Target, a DUF6876 domain-containing protein from Chroococcidiopsis (possibly a single domain of it): MNDCQTTELTRELLAQFRGTTLFYPHPSQHFLCTEGVCYLVEKSSAQWLLDAIASYQPFLRKDPYLRHCQHWQLTVDIDRSAKLMCAKGFINAAVVEKIERTDFPLSELELYLVDGILQLSTEYCCT

Starting binder, a nanobody numbered sequentially along its chain: EVQLVESGGGLVQAGGSLRLSCVASGITESLNSAAWYRQPPGNERDWVATIYRDRTSYADSVKGRFTVSRDNAKNTLYLQMNSLEPEDTATYYCWDLTRYIWGQGTLVTVSS

A model of the two together, with the target as the first chain:
């Protein structure tokens, strides 16, 4: 039972998601999620990540560019601290949130919120 | 000011059809990402269908019966509802996913 043996998320498992026609609402109703994002949340217990992204949407939607496209990055350091960031232009960030501790299983994750659809980086170039 | 206005709701017998329209006004750009939701009496809003660029997606409960489409020249979103069932009774809302703007809703009542 390989799924029982492999409970941790890997980049290889995420790479299987290349874009999909199936979308699922986030409880906040600020966006819909792709199948790949739903898989991510289920396997990594990362509902908190989506909730955090949602909490910034009333603020971020005021910016005409960020209303259409947001590039989100989560980085996790060796000491289990993390940083959630939404880019603004080349060298700036619209959001920087420091996280004291997380058990998120990857050291790095990128998500794109495009016209209200939250998607994995592997799904972005196919949509 | 951007506004979404739904129309086309009404009373219909089970097995019948309706087409809902959602006209967007005050928008200088196309509706790239839009959705239909419905709220049955006394319940929360449920997602029905989404159009995102050239892709469409549907809730399991409406697949094969409902079709979402868009006319960019008219900034109008459509929902064609066929083979209606009493469980489809709800207020239907259109939603602009980019701007997080909801319409006022249009009531659909499906009688047995």
């Amino acid at each position: 039972m390989n799924d029982c043996q492999t409970t941790e998320l890997t980049r290889e498992l995420l790479a299987q998601f290349r874009g999909t026609t199936l979308f699922y609402p986030h409880p906040s109703q600020h966006f819909l999620c792709t199948e790949g994002v739903c898989y991510l949340v289920e396997k990594s217990s990362a509902q908190w990540l989506l909730d955090a992204i949602a909490s910034y949407q009333p603020f971020l939607r005021k910016d005409p560019y960020l209303r259409h496209c947001q590039h989100w990055q989560l980085t996790v350091d060796i000491d289990r601290s993390a940083k959630l960031m939404c880019a603004k232009g080349f060298i700036n960030a619209a959001v920087v949130e420091k996280i004291e501790r997380t058990d998120f299983p990857l050291s790095e994750l990128e998500l794109y919120l495009v016209d209200g659809i939250l998607q994995l980086s592997t799904e972005y170039c196919c949509t | 000011e951007v506004q979404l206005v739904e129309s086309g709701g009404g009373l219909v017998q089970a097995g019948g059809s309706l087409r809902l329209s959602c006209v967007a006004s005050g928008i200088t750009e196309s509706l790239n990402s839009a959705a239909w939701y419905r709220q049955p009496p006394g319940n929360e809003r449920d997602w029905v269908a989404t159009i995102y660029r050239d892709r469409t997606s549907y809730a399991d409960s409406v697949k094969g019966r409902f079709t979402v489409s868009r006319d960019n020249a008219k900034n109008t979103l459509y929902l064609q509802m066929n083979s209606l069932e009493p469980e489809d009774t709800a207020t239907y809302y259109c939603w602009d996913l980019t701007r997080y703007i909801w319409g006022q809703g249009t009531l659909v009542t499906v009688s047995s």

The site spans target loops bearing Phe23, Pro25, Gln29 to Leu32 and Asp115, helices bearing Gln57, Arg61, Arg67 and His68, and the strand residue Ile117. All structures and binding changes here are computed, and none is confirmed by measurement. Each mutant is built from, and compared with, the best design so far.

Problem: Is E29L+Y52F+T56R+L97F predicted to let the binder engage the target more strongly?

Solution: No, far less strongly. In the starting binder, Tyr52 of CDR2 hydrogen-bonds to target Gln119, Leu97 of CDR3 rests on target Leu32 and Gly116, and Glu29 and Thr56 only graze the target. Phe52 cannot make that bond, but with no reliable pose for the mutant, no single mutation can be blamed.

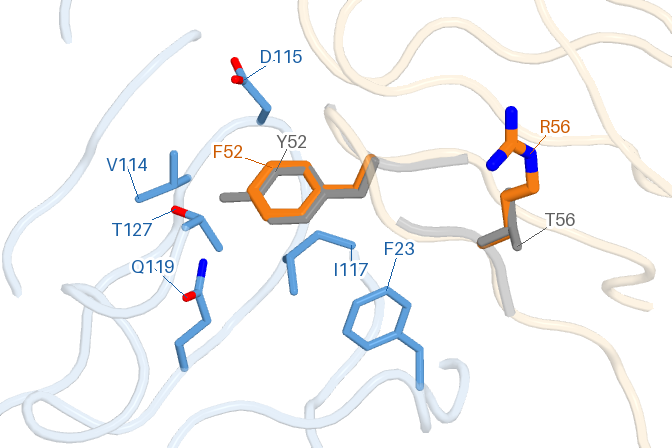
Y52F and T56R, old side chains gray and new ones orange, with target Phe23, Ile117 and Gln119 in blue. In every panel, a dashed line is a polar contact in that particular model; only those that persist from model to model count as bonds in the text.

Problem: Is the binder expected to bind better with L97Y?

Solution: No, worse. Leucine's contacts with target Leu32 and Gly116 give way to an uncertain pose. The larger ring may not fit with the rest of the binder as it stands.

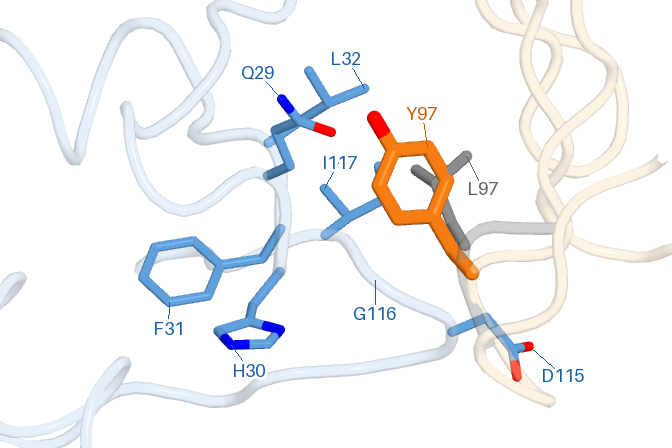
L97Y with target Phe31, Leu32 and Gly116.

Problem: Is the predicted effect of E29R+Y52F on affinity enhancing, neutral or detrimental?

Solution: Detrimental. The pair reverses a CDR1 charge near target His68 and removes the hydroxyl that bonds to target Gln119. Either could matter, and the mutant cannot be placed with confidence.

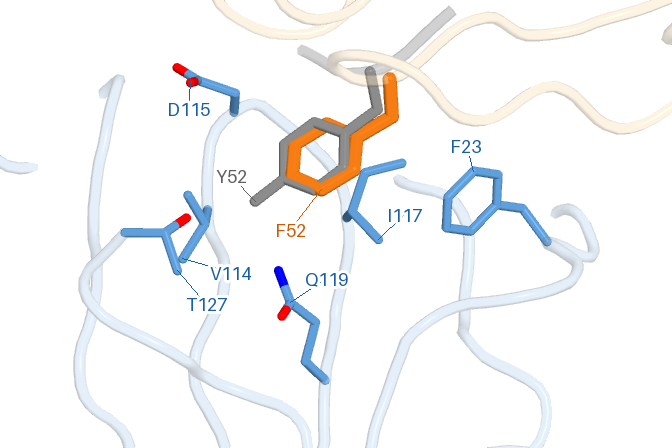
Y52F with target Phe23, Ile117 and Gln119.

Problem: Will Y100D strengthen the modelled interaction?

Solution: Yes, and it becomes the best design so far. Tyr100 in CDR3 lies against target His30 and Arg61. Aspartate keeps those contacts and adds a hydrogen bond to His30, and its charge plausibly suits the nearby arginine. The gain comes although binder Trp47 leaves target Pro25, binder Ser57 loses its bond to the Phe23 backbone, and binder Arg99 approaches the like-charged target Arg67.

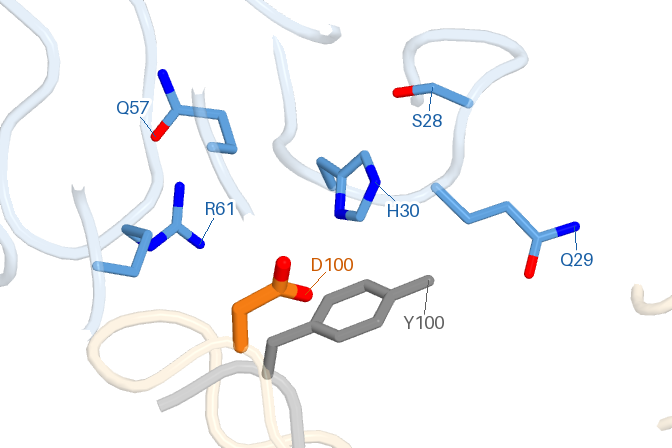
Y100D with target His30, Gln57 and Arg61.

Problem: With Asp100 in place, is the binder predicted to bind better with L97Y?

Solution: No, far worse. Here Leu97 touches target Leu32 and Gly116 while its backbone bonds to Arg61. Tyrosine again yields no dependable pose, so Asp100 does not appear to make room for it.

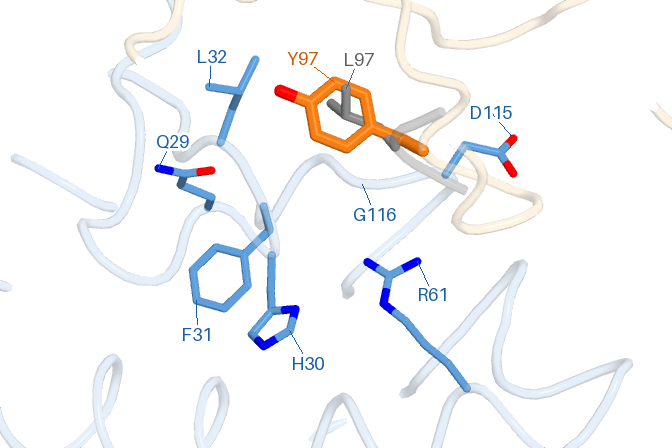
L97Y with target Leu32, Arg61 and Gly116.

Problem: How does the computed effect of T98S+D100W classify: enhancing, neutral or detrimental?

Solution: Strongly detrimental. Binder Thr98 nestles among target Arg67, His68 and Asp115, hydrogen-bonding to the last. Serine drops a methyl group there, while tryptophan replaces the His30-bonding aspartate with a bulky ring. The pose is too uncertain to separate their effects.

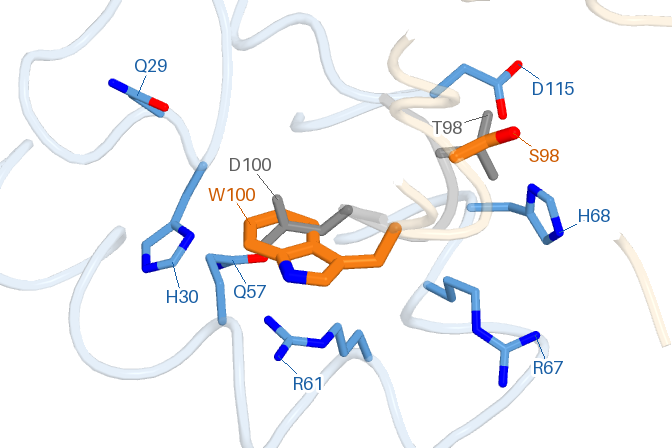
T98S and D100W with target His30, Arg61, Arg67 and Asp115.

Problem: Is S33T+L97Y+T98V+D100L expected to make the binder engage more strongly?

Solution: Yes, more strongly, and all four mutations are carried forward. Tyr97 now lies along target Gln29, His30, Phe31 and Leu32, keeping its backbone bond to Arg61. Thr33 in CDR1 retains serine's bond to the target Asp115 backbone and reaches Ile117. Val98 still touches Arg67 and Asp115 but cannot make threonine's side-chain bond, while binder Asn32 gains a bond to Asp115. Leu100 trades the His30 bond for packing that extends to target Gln57. Binder Tyr52 loses its bond to Gln119.

Since L97Y alone is unfavorable in this same design, the tyrosine seems to depend on one or more of its companions.

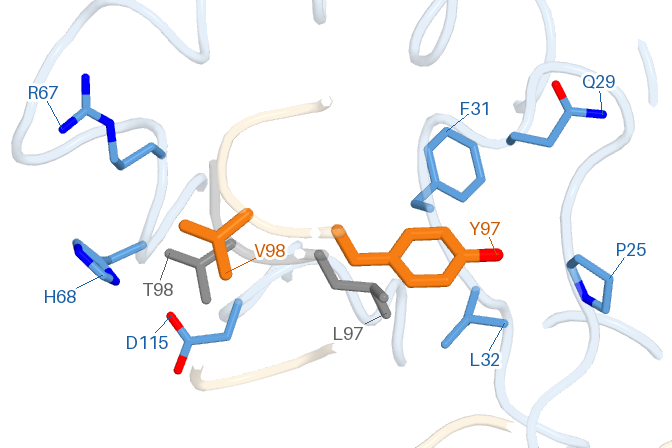
L97Y and T98V with target Gln29, Phe31, Leu32, Arg67 and Asp115.

Problem: Does the binder bind better in the prediction with L100T?

Solution: No, far worse. Leucine spans target His30, Gln57 and Arg61, whereas threonine reaches only Arg61, and binder Tyr97 loses its backbone bond to that arginine. The shorter side chain probably leaves this patch underfilled.

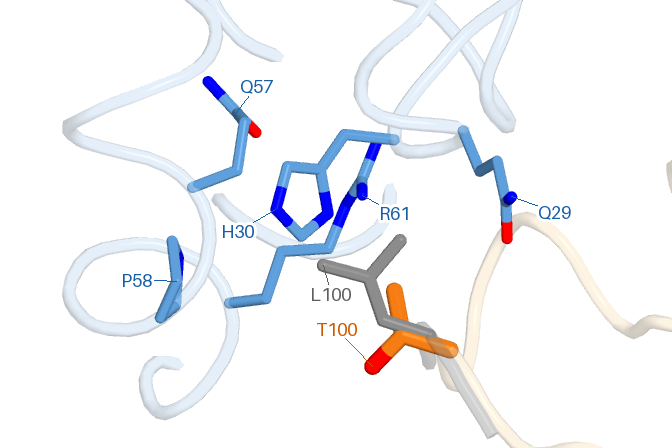
L100T with target His30, Gln57 and Arg61.

Problem: Is T56S predicted to be enhancing, neutral or detrimental for affinity?

Solution: Neutral, and it is not kept. Threonine and serine at this CDR2 position both just brush target Thr21, so the methyl group probably contributes little. Binder Tyr97 slips away from target Gln29 at no evident cost.

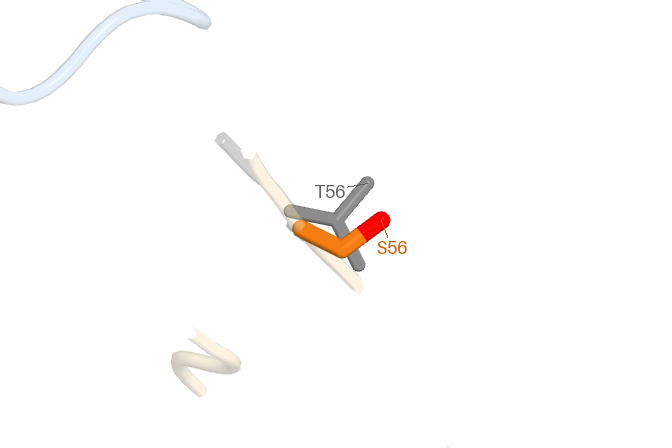
T56S, with no target residue close enough to be drawn.

Problem: Will T33N+T50K give stronger predicted engagement?

Solution: No, much weaker. Asn33 keeps the bond to the target Asp115 backbone but loses Ile117. In CDR2, Lys50 retains threonine's contact with target Leu32 and adds packing and a hydrogen bond at Phe23, yet the pose shifts. A charge may be unwelcome on this nonpolar patch, though Asn33 could share the blame.

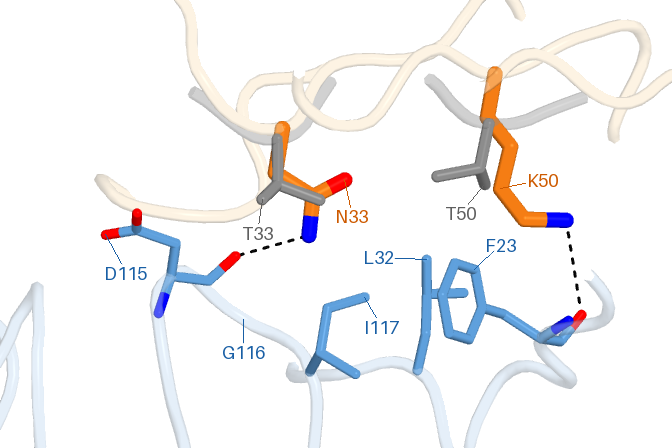
T33N and T50K with target Phe23, Leu32, Asp115 and Ile117.

Problem: Is binding computed to be better with T33K+T50I+W95P+L100D?

Solution: No, far worse, and no trustworthy pose emerges. Proline removes the CDR3 tryptophan that leans on target Gln29 and bonds to its backbone. The other mutations alter the residues facing target Asp115, Leu32 and His30, so the cause cannot be singled out.

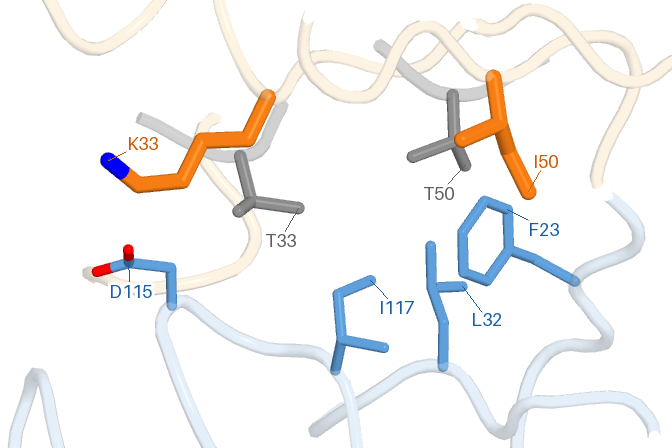
T33K and T50I with target Phe23, Leu32, Asp115 and Ile117.

Problem: Is the expected effect of L100D on affinity enhancing, neutral or detrimental?

Solution: Strongly detrimental. Aspartate forms a salt bridge with target Arg61 but abandons His30 and Gln57, and binder Trp95 and Tyr97 loosen their hold on target Gln29. The earlier Asp100, which beats tyrosine, bonds to His30, and this one does not. With the present CDR3, leucine's broader packing seems worth more than the charge pair.

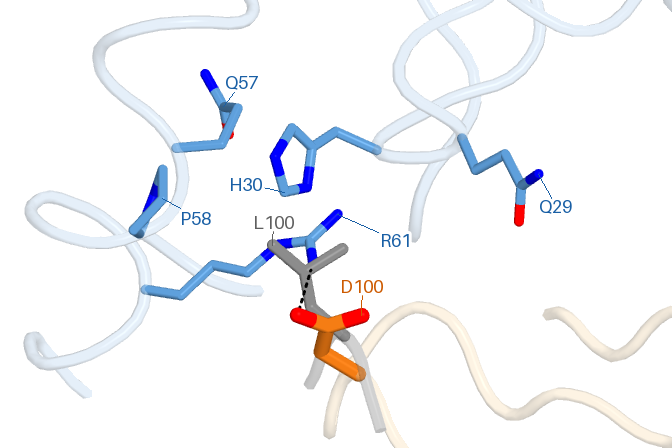
L100D with target His30, Gln57 and Arg61.

Problem: Is Y97P+V98L predicted to let the binder engage more strongly?

Solution: No, far less strongly. Proline removes the ring covering target Gln29 to Leu32 and constrains the CDR3 backbone, while leucine adds bulk beside target Arg67 and Asp115. Either may be responsible, as the binding geometry is unresolved.

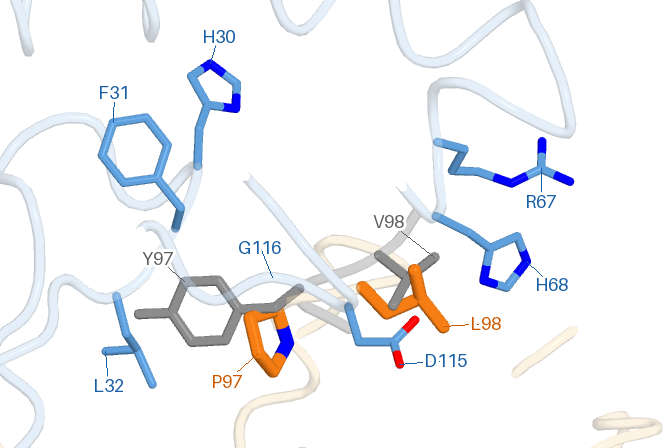
Y97P and V98L with target Phe31, Leu32, Arg67 and Asp115.

Problem: Is the binder expected to bind better with S30P+T33S+D54G+Y97K?

Solution: No, far worse. Binder Ser30 and Asp54 have no lasting target contact, though proline and glycine could reshape their loops. Ser33 lacks the methyl that may help Thr33 reach target Ile117, and Lys97 puts a charge where a ring meets target Phe31 and Leu32. Without a credible pose, these explanations stay tentative.

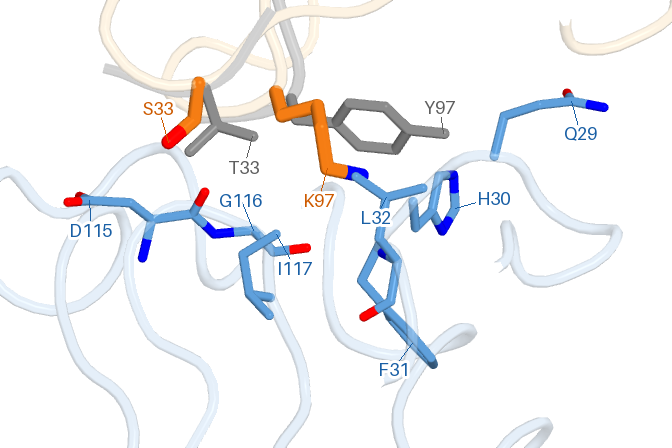
Y97K and T33S laid onto the earlier design's pose, with target Phe31, Leu32, Asp115 and Ile117.

Problem: How does T50I+T56V classify for predicted affinity: enhancing, neutral or detrimental?

Solution: Enhancing, and both are carried forward. Thr50 touches only target Leu32, while isoleucine also reaches Pro25, a good chemical match for these nonpolar residues. Val56 makes no steady contact, and binder Asn32 lets go of target Asp115. The contacts point to Ile50, but neither mutation is tested alone.

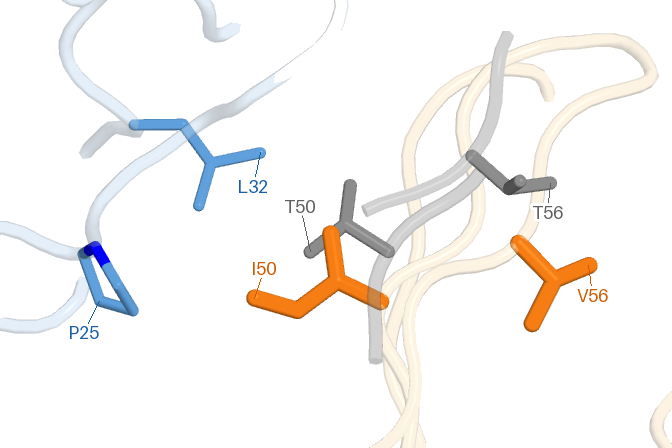
T50I and T56V with target Pro25 and Leu32.

Problem: Will T33S+I50T+Y97P+V98T strengthen the modelled interaction?

Solution: No, it is much weaker. Ser33 keeps its bond to the target Asp115 backbone, and Thr98 adds another. However, Thr50 exchanges target Pro25 for Phe23, and Pro97 touches Gly116 instead of Gln29, Phe31 and Leu32. Binder Tyr37 and Trp95 also lose interactions with Gln29. The added polar bonding apparently cannot repay the lost packing.

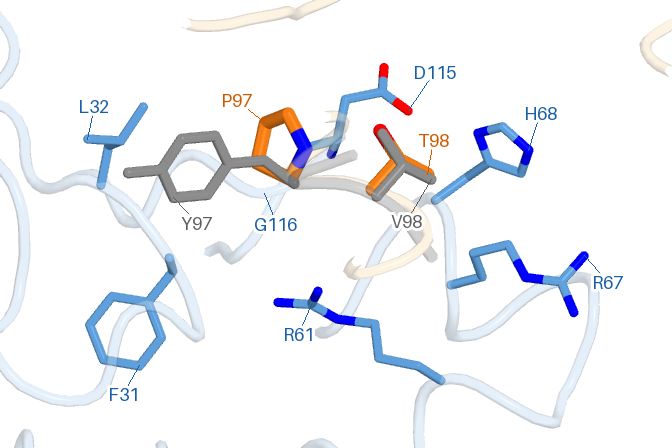
V98T and Y97P with target Phe31, Leu32, Arg67 and Asp115.

The best design overall carries S33T+T50I+T56V+L97Y+T98V+Y100L. It has a confidently modelled interface and is predicted to bind far better than the start.

Its sequence: EVQLVESGGGLVQAGGSLRLSCVASGITESLNTAAWYRQPPGNERDWVAIIYRDRVSYADSVKGRFTVSRDNAKNTLYLQMNSLEPEDTATYYCWDYVRLIWGQGTLVTVSS

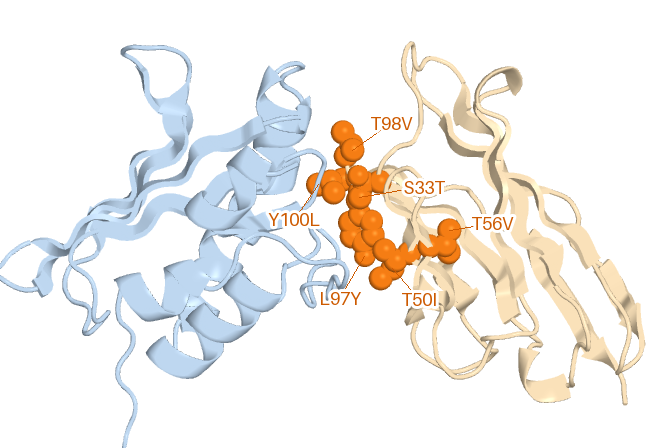
The final complex, target pale blue and binder pale orange, with side chains that differ from the start as orange spheres.

The predictions favor a binder that covers the target's Gln29 to Leu32 loop with large, uncharged CDR3 side chains. Trp95 holds Gln29, helped by framework Tyr37, and Tyr97 lies across Gln29, Phe31 and Leu32, although tyrosine is favored only when it arrives with Thr33, Val98 and Leu100. The clearest preference in that setting is leucine at binder position 100, long enough to span target His30, Gln57 and Arg61. Compact Val98 fits beside target Arg67 and Asp115, and the backbone at 97 and 98 bonds to Arg61.

Outside CDR3, the predictions favor a small hydrogen-bonding residue at 33 for the target Asp115 backbone, nonpolar Ile50 against Pro25 and Leu32, and Tyr52 against Phe23 and Ile117. Position 56 seems to matter little. They disfavor short polar replacements for Leu100, even one that gains a salt bridge. Proline at 95 or 97 and lysine at 33, 50 or 97 also look best avoided, though each appears only alongside other mutations.